Nanobody variants against a Dinghuibacter DUF7674 domain-containing protein

Target, the DUF7674 domain-containing protein from Dinghuibacter: MGFGPEHRMINQYEVAACLKDELPQVSRGLSPLAALDVVANIQELTDYARKMASLMNLKEVRKCMVFAEKMYGKGNKYVRDVIENVFVFSFSTLFLGDRPRRKQLQALIPLSLYSVYVRQITAP

Starting nanobody, numbered sequentially along the chain: QVQLVETGGGSVQAGDSLTLSCAASERTFDLTRVGWYRQVPGKEREPVAALKVKSNIPNYADSVEGRFTISRDNAKNTMYLRMSSLKPEDTAVYYCAAETREDSGTTDEYWGQGTQVTVSS

Computed backbone of the complex, before any changes:
């Protein structure tokens, strides 16, 4: 039978609403004309995560990681590509600093996103 | 100071098309985004469509995807919203908007006064 459980993927129109609901402090940083732009939304998330990492606010960094993991795990191809190319791609600049601080931040990365990061830094 | 003026609103029947225009009072070269919002009385303004000026990449609200098209004529400093297959739910005041990048990296926003679109069953 072709009527198995329905596949519910997050599409590009839902990302902004999810961000506003789950991380309003990030959503408020967007201009009104960027509200429909998924790349702009994920860039704002990335900028916030970088700021929180520089302050060693691990709780806020974890919230960003959990949000990104949700978008990646439940997102359609477009949403997943944006997470990979904007948020995960930024990890190289997120983890600047001494080794103990980097290790604490790296421990917050969900396995699915870490796998993407490893592929990015080992690809030609 | 940039002023935005919307034209093209009006009353139509469900299924009809309308094109809204938004003209800027003076030419601007530092626009980053342009777009349209709409507002039904008693509700918050909601985004309808936006366009990144440099890349010409549009984004649409789910409710209008496939029916509305945003475009811009650089030579005339005018943007358009072509609305087809209009529904009563599209009834609202439509506002055009533009943003510019400041030297500090923040943005200035400019809004029109709005034009009414009414779609009857």
């Amino acid at each position: 039978m072709g009527f198995g459980p329905e596949h519910r993927m997050i599409n590009q129109y839902e990302v902004a609403a999810c961000l506003k609901d789950e991380l309003p402090q990030v959503s408020r940083g967007l201009s009104p004309l960027a509200a429909l732009d998924v790349v702009a939304n994920i860039q704002e998330l990335t900028d916030y995560a970088r700021k929180m990492a520089s302050l060693m606010n691990l709780k806020e960094v974890r919230k960003c990681m959990v949000f990104a993991e949700k978008m990646y795990g439940k997102g359609n191809k477009y949403v997943r590509d944006v997470i990979e190319n904007v948020f995960v791609f930024s990890f190289s600049t997120l983890f600047l600093g001494d080794r103990p601080r980097r290790k604490q931040l790296q421990a917050l990365i969900p396995l699915s996103l870490y796998s993407v990061y490893v592929r990015q830094i080992t690809a030609p | 100071q940039v002023q935005l003026v919307e034209t093209g609103g009006g009353s139509v029947q469900a299924g009809d098309s309308l094109t809204l225009s938004c003209a800027a009072s003076e030419r601007t070269f530092d626009l980053t985004r342009v777009g349209w919002y709409r507002q039904v009385p008693g509700k918050e303004r909601e985004p309808v469509a936006a366009l990144k000026v440099k890349s010409n990449i549009p984004n649409y609200a789910d409710s209008v995807e496939g029916r509305f098209t945003i475009s811009r004529d650089n030579a005339k400093n005018t943007m358009y919203l072509r609305m087809s297959s209009l529904k009563p739910e599209d009834t609202a005041v439509y506002y055009c908007a533009a943003e510019t990048r400041e030297d500090s990296g923040t943005t200035d926003e400019y809004w029109g006064q709005g034009t009414q679109v009414t779609v009857s069953s």

All structures and binding outcomes here were predicted by computation, not measured.

Variant 1 introduced V34Q+N59S+E99S. In the starting binder, Val34 grazed target Leu33, Asn59 lay against target Leu36 and Asp37, and Glu99 touched target Leu33 while hydrogen-bonding to Ser31. The variant scored about level with the start, which remained the reference. Binder Ser59 kept only the Leu36 contact and Ser99 lost the hydrogen bond, but new packing between binder Ala61 and target Leu36 may have compensated.

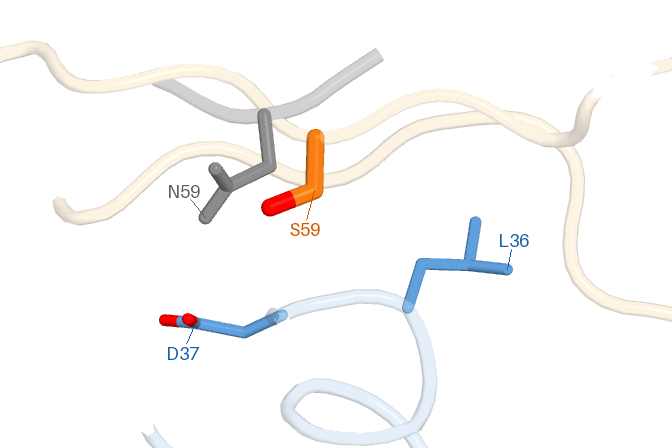
N59S beside target Leu36 and Asp37, with the old side chain gray, the new one orange and target residues blue. Dashes in these pictures mark polar contacts in a single prediction; the text follows the consensus of the predictions, so the two can differ.

Variant 2, K52Y+N59Q+E99Q, changed the same Asn59 and Glu99 along with binder Lys52, which just reached target Asp37. It scored far below the reference, and no reliable complex was predicted. Removing a positive charge near the target's aspartate may have contributed, though the two glutamines could also have been responsible.

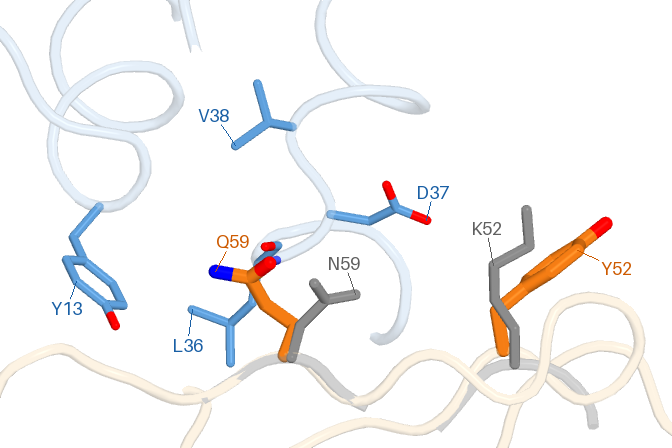
N59Q and K52Y laid onto the reference pose, with target Tyr13, Leu36, Asp37 and Val38.

Variant 3 combined N59E+A97P+A98T+E109D. Besides Asn59, it altered binder Ala97 and Ala98, which touched target Leu33 closely and faintly, respectively, and Glu109, which met target Pro32. The set was predicted to be severely damaging. The binder's placement became uncertain. Glu59 may have been repelled by target Asp37, and proline could have distorted the strand leading into CDR3.

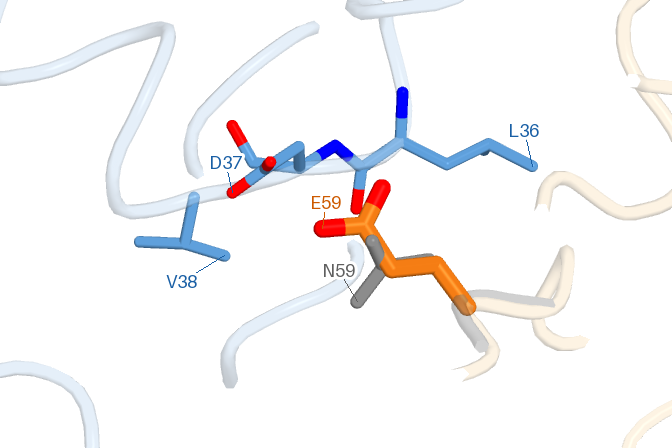
N59E laid onto the reference pose, near target Leu36, Asp37 and Val38.

In variant 4, T32D+K52R+T107I, binder Thr32 had no lasting contact, while Lys52 and Thr107 only brushed target Asp37 and Ser31, respectively. This variant scored above the start and became the reference. Binder Arg52 formed a salt bridge with target Asp37, while Asp32 and Ile107 gained no contacts. Target Leu33 also picked up packing from binder Ala50 and a backbone hydrogen bond from Glu99. Arginine's longer reach was a plausible cause, although it was not tested alone.

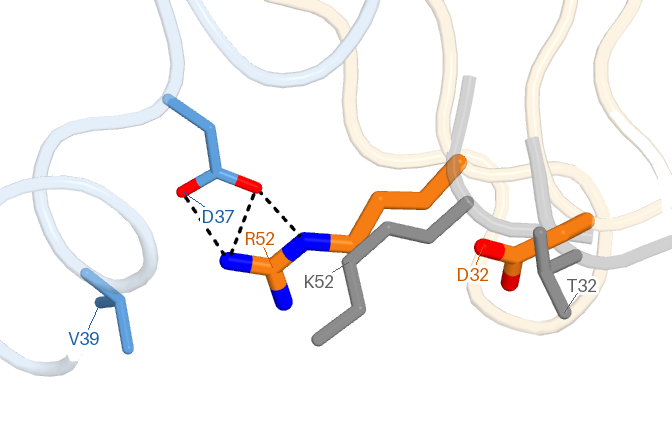
K52R and T32D with target Asp37 and Val39.

Variant 5 applied V34I+E99H+R101K. Binder Val34 skimmed target Leu33, Glu99 hydrogen-bonded to target Ser31 and the Leu33 backbone, and Arg101 had no steady partner. A much weaker binder was expected, and no dependable pose emerged. Histidine's ring may have been unable to fit where the flexible glutamate had accepted hydrogen bonds.

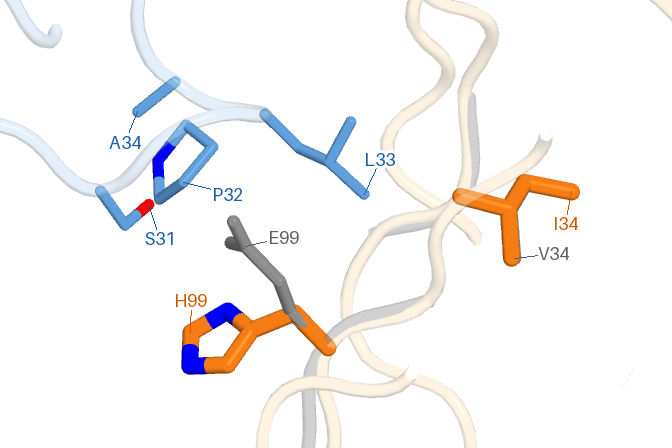
E99H and V34I laid onto the reference pose, beside target Ser31 through Ala34.

Variant 6 was R33W+R52F+E99L. Both binder arginines formed salt bridges with target Asp37, Arg33 also covered target Leu33 and Ala34, and Glu99 bonded to target Ser31 and Leu33. It scored far below the reference and could not be placed with confidence. Hydrophobic replacements probably left this polar part of the target short of partners.

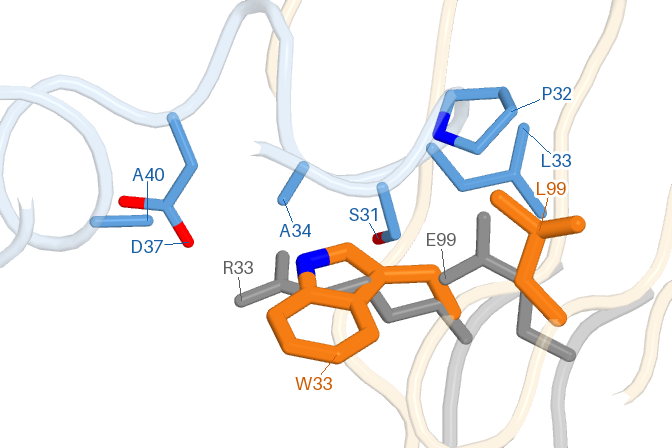
R33W and E99L laid onto the reference pose, with target Ser31, Leu33, Ala34 and Asp37.

Variant 7, A50L+N59L+A98W+E99R, altered binder Ala50, Ala98 and Glu99 around target Leu33, plus Asn59 beside target Leu36 and Asp37. The changes were predicted to be highly damaging. With no trustworthy pose to inspect, crowding around Leu33 and the charge reversal at binder position 99 were both reasonable suspects.

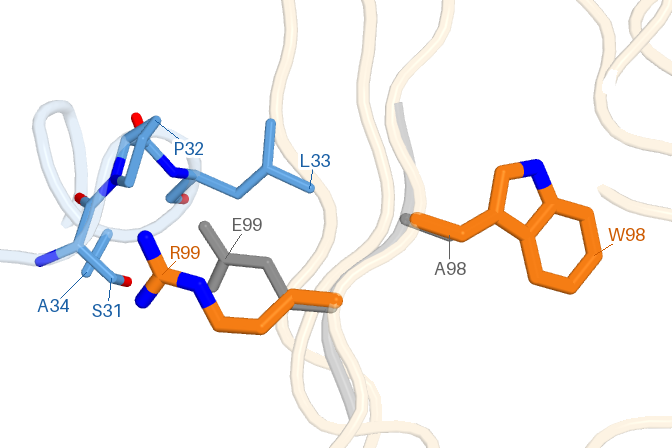
E99R and A98W laid onto the reference pose, near target Ser31 through Ala34.

Variant 8 carried R52Y+E99S+E109V. Binder Arg52 paired with target Asp37, Glu99 bonded to target Ser31 and Leu33, and Glu109 rested on target Pro32. It was expected to be a far weaker binder, and its position on the target was unresolved. Because Ser99 had been tolerated in variant 1, suspicion fell more on the lost salt bridge or on Val109.

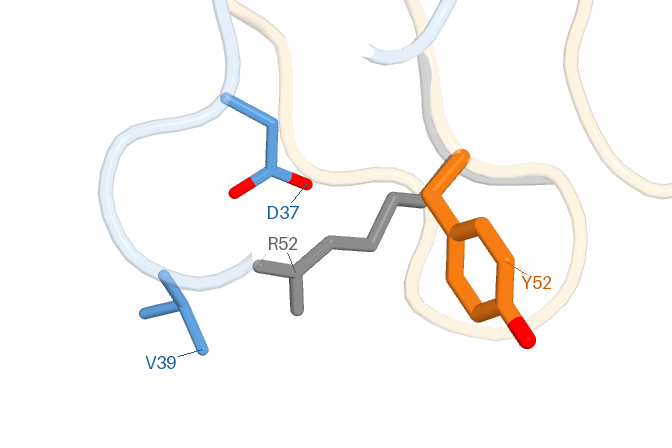
R52Y laid onto the reference pose, with target Asp37 and Val39.

Variant 9 made R33W+N59S+A97I+E109R. Binder Arg33 and Asn59 both contacted target Asp37, Ala97 met target Leu33, and Glu109 met target Pro32. The combination scored far below the reference and gave no convincing complex. Ser59 had been tolerated earlier, so added bulk at binder positions 33 and 97, or reversed charge at 109, seemed likelier causes.

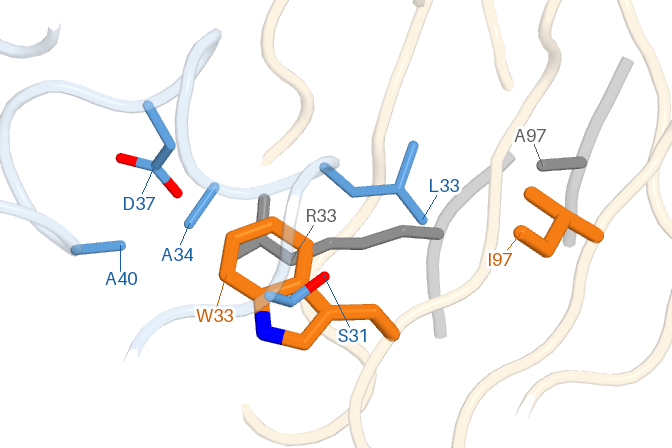
R33W and A97I with target Ser31, Leu33, Ala34, Asp37 and Ala40.

Variant 10, R33Y+E99D+E109S, replaced binder Arg33 at its salt bridge with target Asp37, Glu99 beside target Ser31 and Leu33, and Glu109 on target Pro32. It was predicted to be tolerated, with no clear gain, and the reference stayed. Binder Tyr33 preserved the arginine's packing and hydrogen-bonded to Asp37, while Asp99 still bonded to Ser31. Binder Ser109 lost contact, and Tyr37 lost its bond to the target Pro32 backbone. A salt bridge from position 33 thus appeared replaceable.

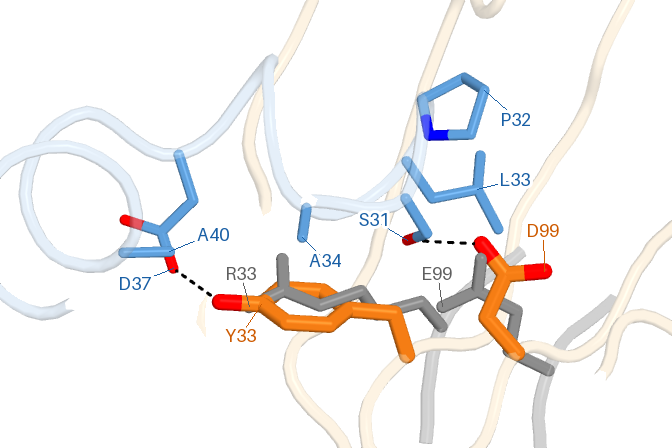
R33Y and E99D beside target Ser31 through Ala34, Asp37 and Ala40.

Variant 11, D30N+R33Y+E99D, repeated two of those changes and added one at binder Asp30, which had no regular target contact. It scored above the reference and took its place. Binder Tyr33 again hydrogen-bonded to target Asp37, and Asp99 lay along target Ser31 to Leu33, bonding to the Leu33 backbone. Binder Asp32 now bonded to target Ser31, and Arg101 gained a hydrogen bond to the target Gly29 backbone and a salt bridge with Glu44. The advantage over variant 10 could have come from adding Asn30 or from keeping Glu109.

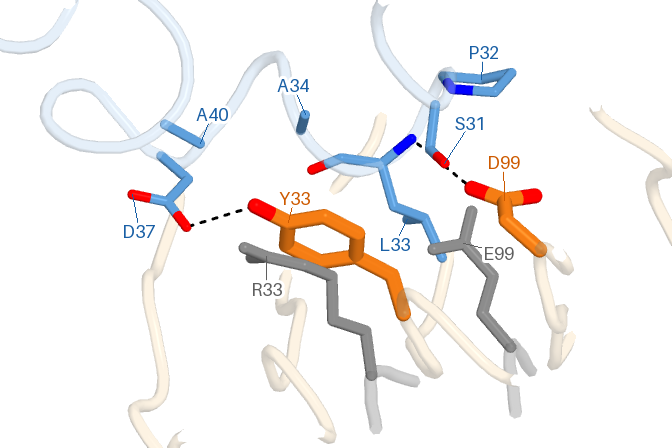
R33Y and E99D with target Ser31, Pro32, Leu33, Ala34 and Asp37.

Variant 12 introduced D32E+Y33R+G35I. Binder Asp32 and Tyr33 hydrogen-bonded to target Ser31 and Asp37, respectively, and Gly35 lightly touched target Leu33. The set was predicted to be very damaging. The binder adopted a different pose, with Glu32 against target Thr122 and Arg33 bonded to target Ser92. Since Arg33 had suited the original site before, Ile35 taking up room needed by target Leu33 was a plausible cause, though Glu32 could not be excluded.

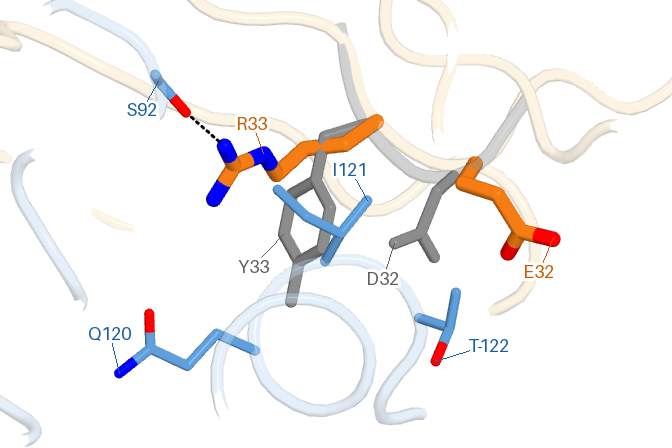
Y33R and D32E near target Ser92 and Gln120 through Thr122, with the reference binder laid onto the variant's pose.

Variant 13 was D32N+Y33P+R52Q+R101H. Along with the same Asp32 and Tyr33, it changed binder Arg52, by then only brushing target Asp37 and Ala40, and Arg101, which held target Gly29 and Glu44. It scored far below the reference, without a reliable pose. Several polar contacts were probably lost together, and proline may have bent CDR1.

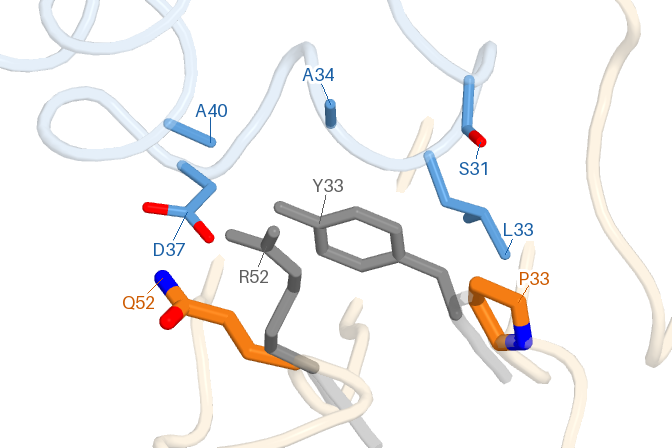
Y33P and R52Q laid onto the reference pose, with target Ser31, Leu33, Ala34, Asp37 and Ala40.

Variant 14, R101K+I107L+E109L, changed binder Arg101 at target Gly29 and Glu44, Ile107 against target Leu30 and Ser31, and Glu109 on target Pro32. A much weaker binder was expected. Lys101 scarcely reached the arginine's partners, Leu107 lost target Leu30, and Leu109 spread onto target Leu33. Binder Asp32 and Ala50 also lost contacts, while new hydrogen bonds formed to target Tyr13 and Pro32. The leucines may have shifted how CDR3 sat, or the shorter lysine may have fallen short in this setting.

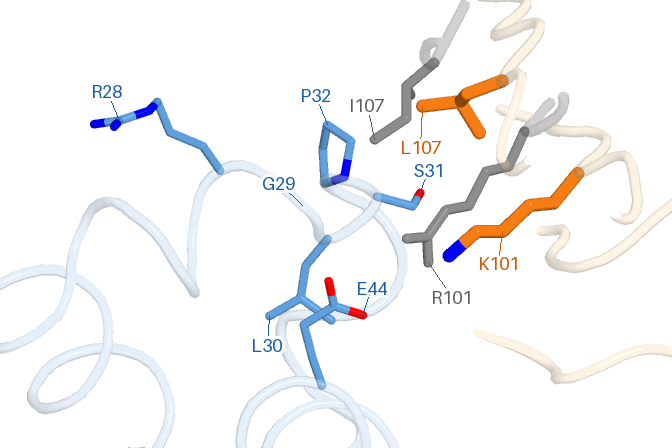
I107L and R101K with target Arg28 through Pro32 and Glu44.

Variant 15 combined L31F+N56G+T100Y+R101K. Of these binder residues, only Arg101 steadily engaged the target, at Gly29 and Glu44. The changes were predicted to be advantageous and were carried into a new reference. Here Lys101 kept both the hydrogen bond and the salt bridge, suggesting that lysine alone did not explain variant 14. Binder Tyr37 and Pro47 settled against target Pro32, and Glu65 bonded to target Tyr13, although Asp32 lost its bond to target Ser31. Binder Phe31, Gly56 and Tyr100 made no lasting contact, so any contribution from them was probably through loop shape.

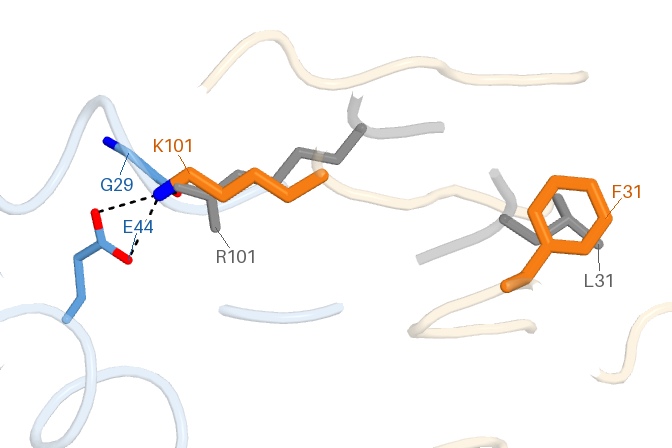
R101K and L31F with target Gly29 and Glu44.

Variant 16, N30D+F31Y+G56N, altered binder residues with no steady hold on the target. It scored about the same as the reference and was not kept. The new residues also stayed off the interface, while binder Lys101 added packing against target Gly29. Restoring Asp30 and Asn56 at no evident cost suggested that neither position had driven the earlier gains.

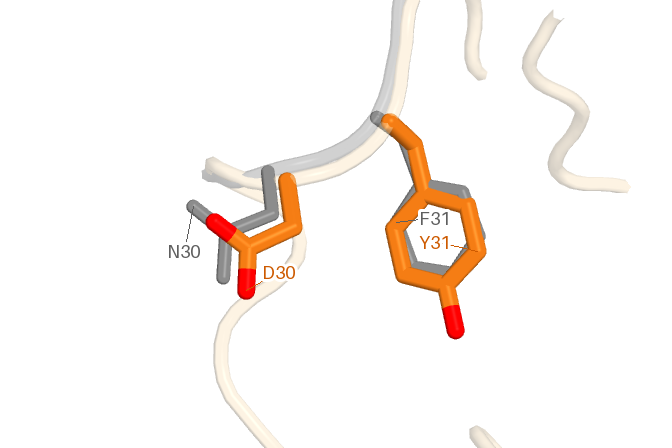
N30D and F31Y, with no target residue close enough to be drawn.

Variant 17 applied A50V+N59T+D99Y+I107S. Binder Ala50 touched target Leu33, Asn59 met target Leu36 and Asp37, Asp99 hydrogen-bonded to target Ser31, and Ile107 covered target Leu30 and Ser31. It was predicted to be strongly damaging, and no well-defined complex resulted. Valine and tyrosine may have crowded Leu33, while serine offered less nonpolar surface to Leu30.

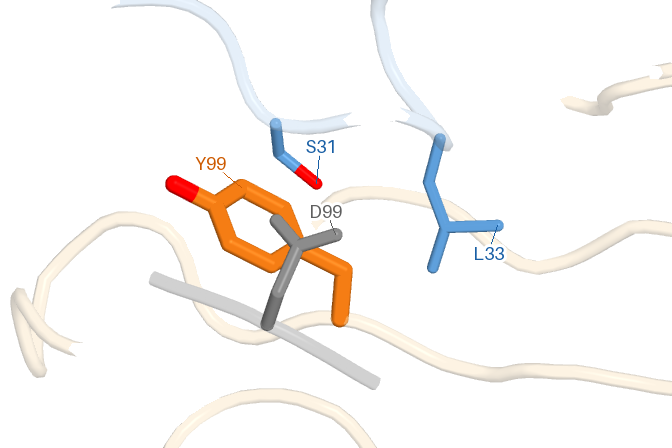
D99Y with target Ser31 and Leu33.

Variant 18, G35H+R52Q+D99N, replaced binder Gly35 at the edge of target Leu33, Arg52 in its salt bridge with target Asp37, and Asp99 at target Ser31. It scored far below the reference and lacked a credible pose. Bulk at position 35 and the loss of either charged partner were all possible reasons.

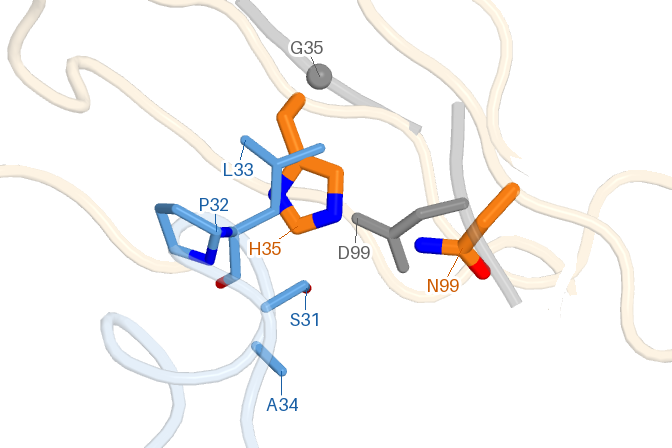
D99N and G35H laid onto the reference pose, beside target Ser31 through Ala34.

Variant 15 was the best design overall and was expected to be a far stronger binder than the start. It carried D30N+L31F+T32D+R33Y+K52R+N56G+E99D+T100Y+R101K+T107I.

Final nanobody: QVQLVETGGGSVQAGDSLTLSCAASERTFNFDYVGWYRQVPGKEREPVAALRVKSGIPNYADSVEGRFTISRDNAKNTMYLRMSSLKPEDTAVYYCAADYKEDSGTIDEYWGQGTQVTVSS

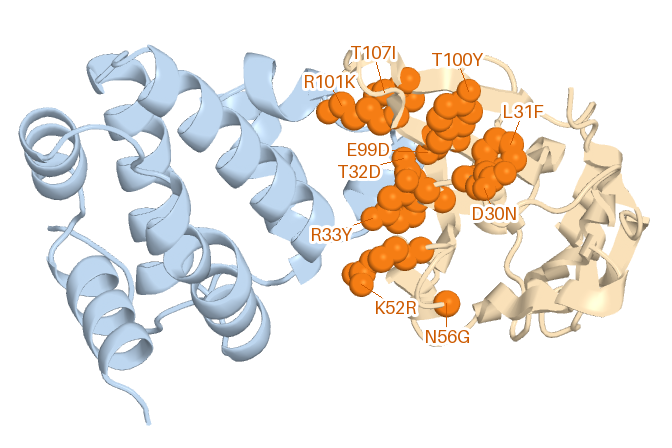
The whole final complex, with the target pale blue, the binder pale orange and side chains that differ from the start as orange spheres.

The predictions favored a binder that left room for the target's nonpolar Pro32, Leu33 and Leu36 and supplied polar partners around them. Binder Tyr37, Pro47 and Ala50 covered that patch, with Asn59 alongside. Target Asp37 was best served by arginine at binder position 52 and by tyrosine or arginine at 33, each able to pack as well as donate a hydrogen bond. In CDR3, the favored residues were aspartate or glutamate at 99 for target Ser31, lysine or arginine at 101 for target Gly29 and Glu44, and isoleucine at 107 for target Leu30. Binder Asp62 and Glu65 met target Tyr13, and every improved design retained Glu109.

The predictions disfavored variants with larger residues at binder positions 35, 50, 97 or 98, an uncharged residue at 52, tryptophan or proline at 33, or a bulky, basic or amide side chain at 99. Because changes always came in groups, these were patterns across variants, and no single change was shown to be responsible.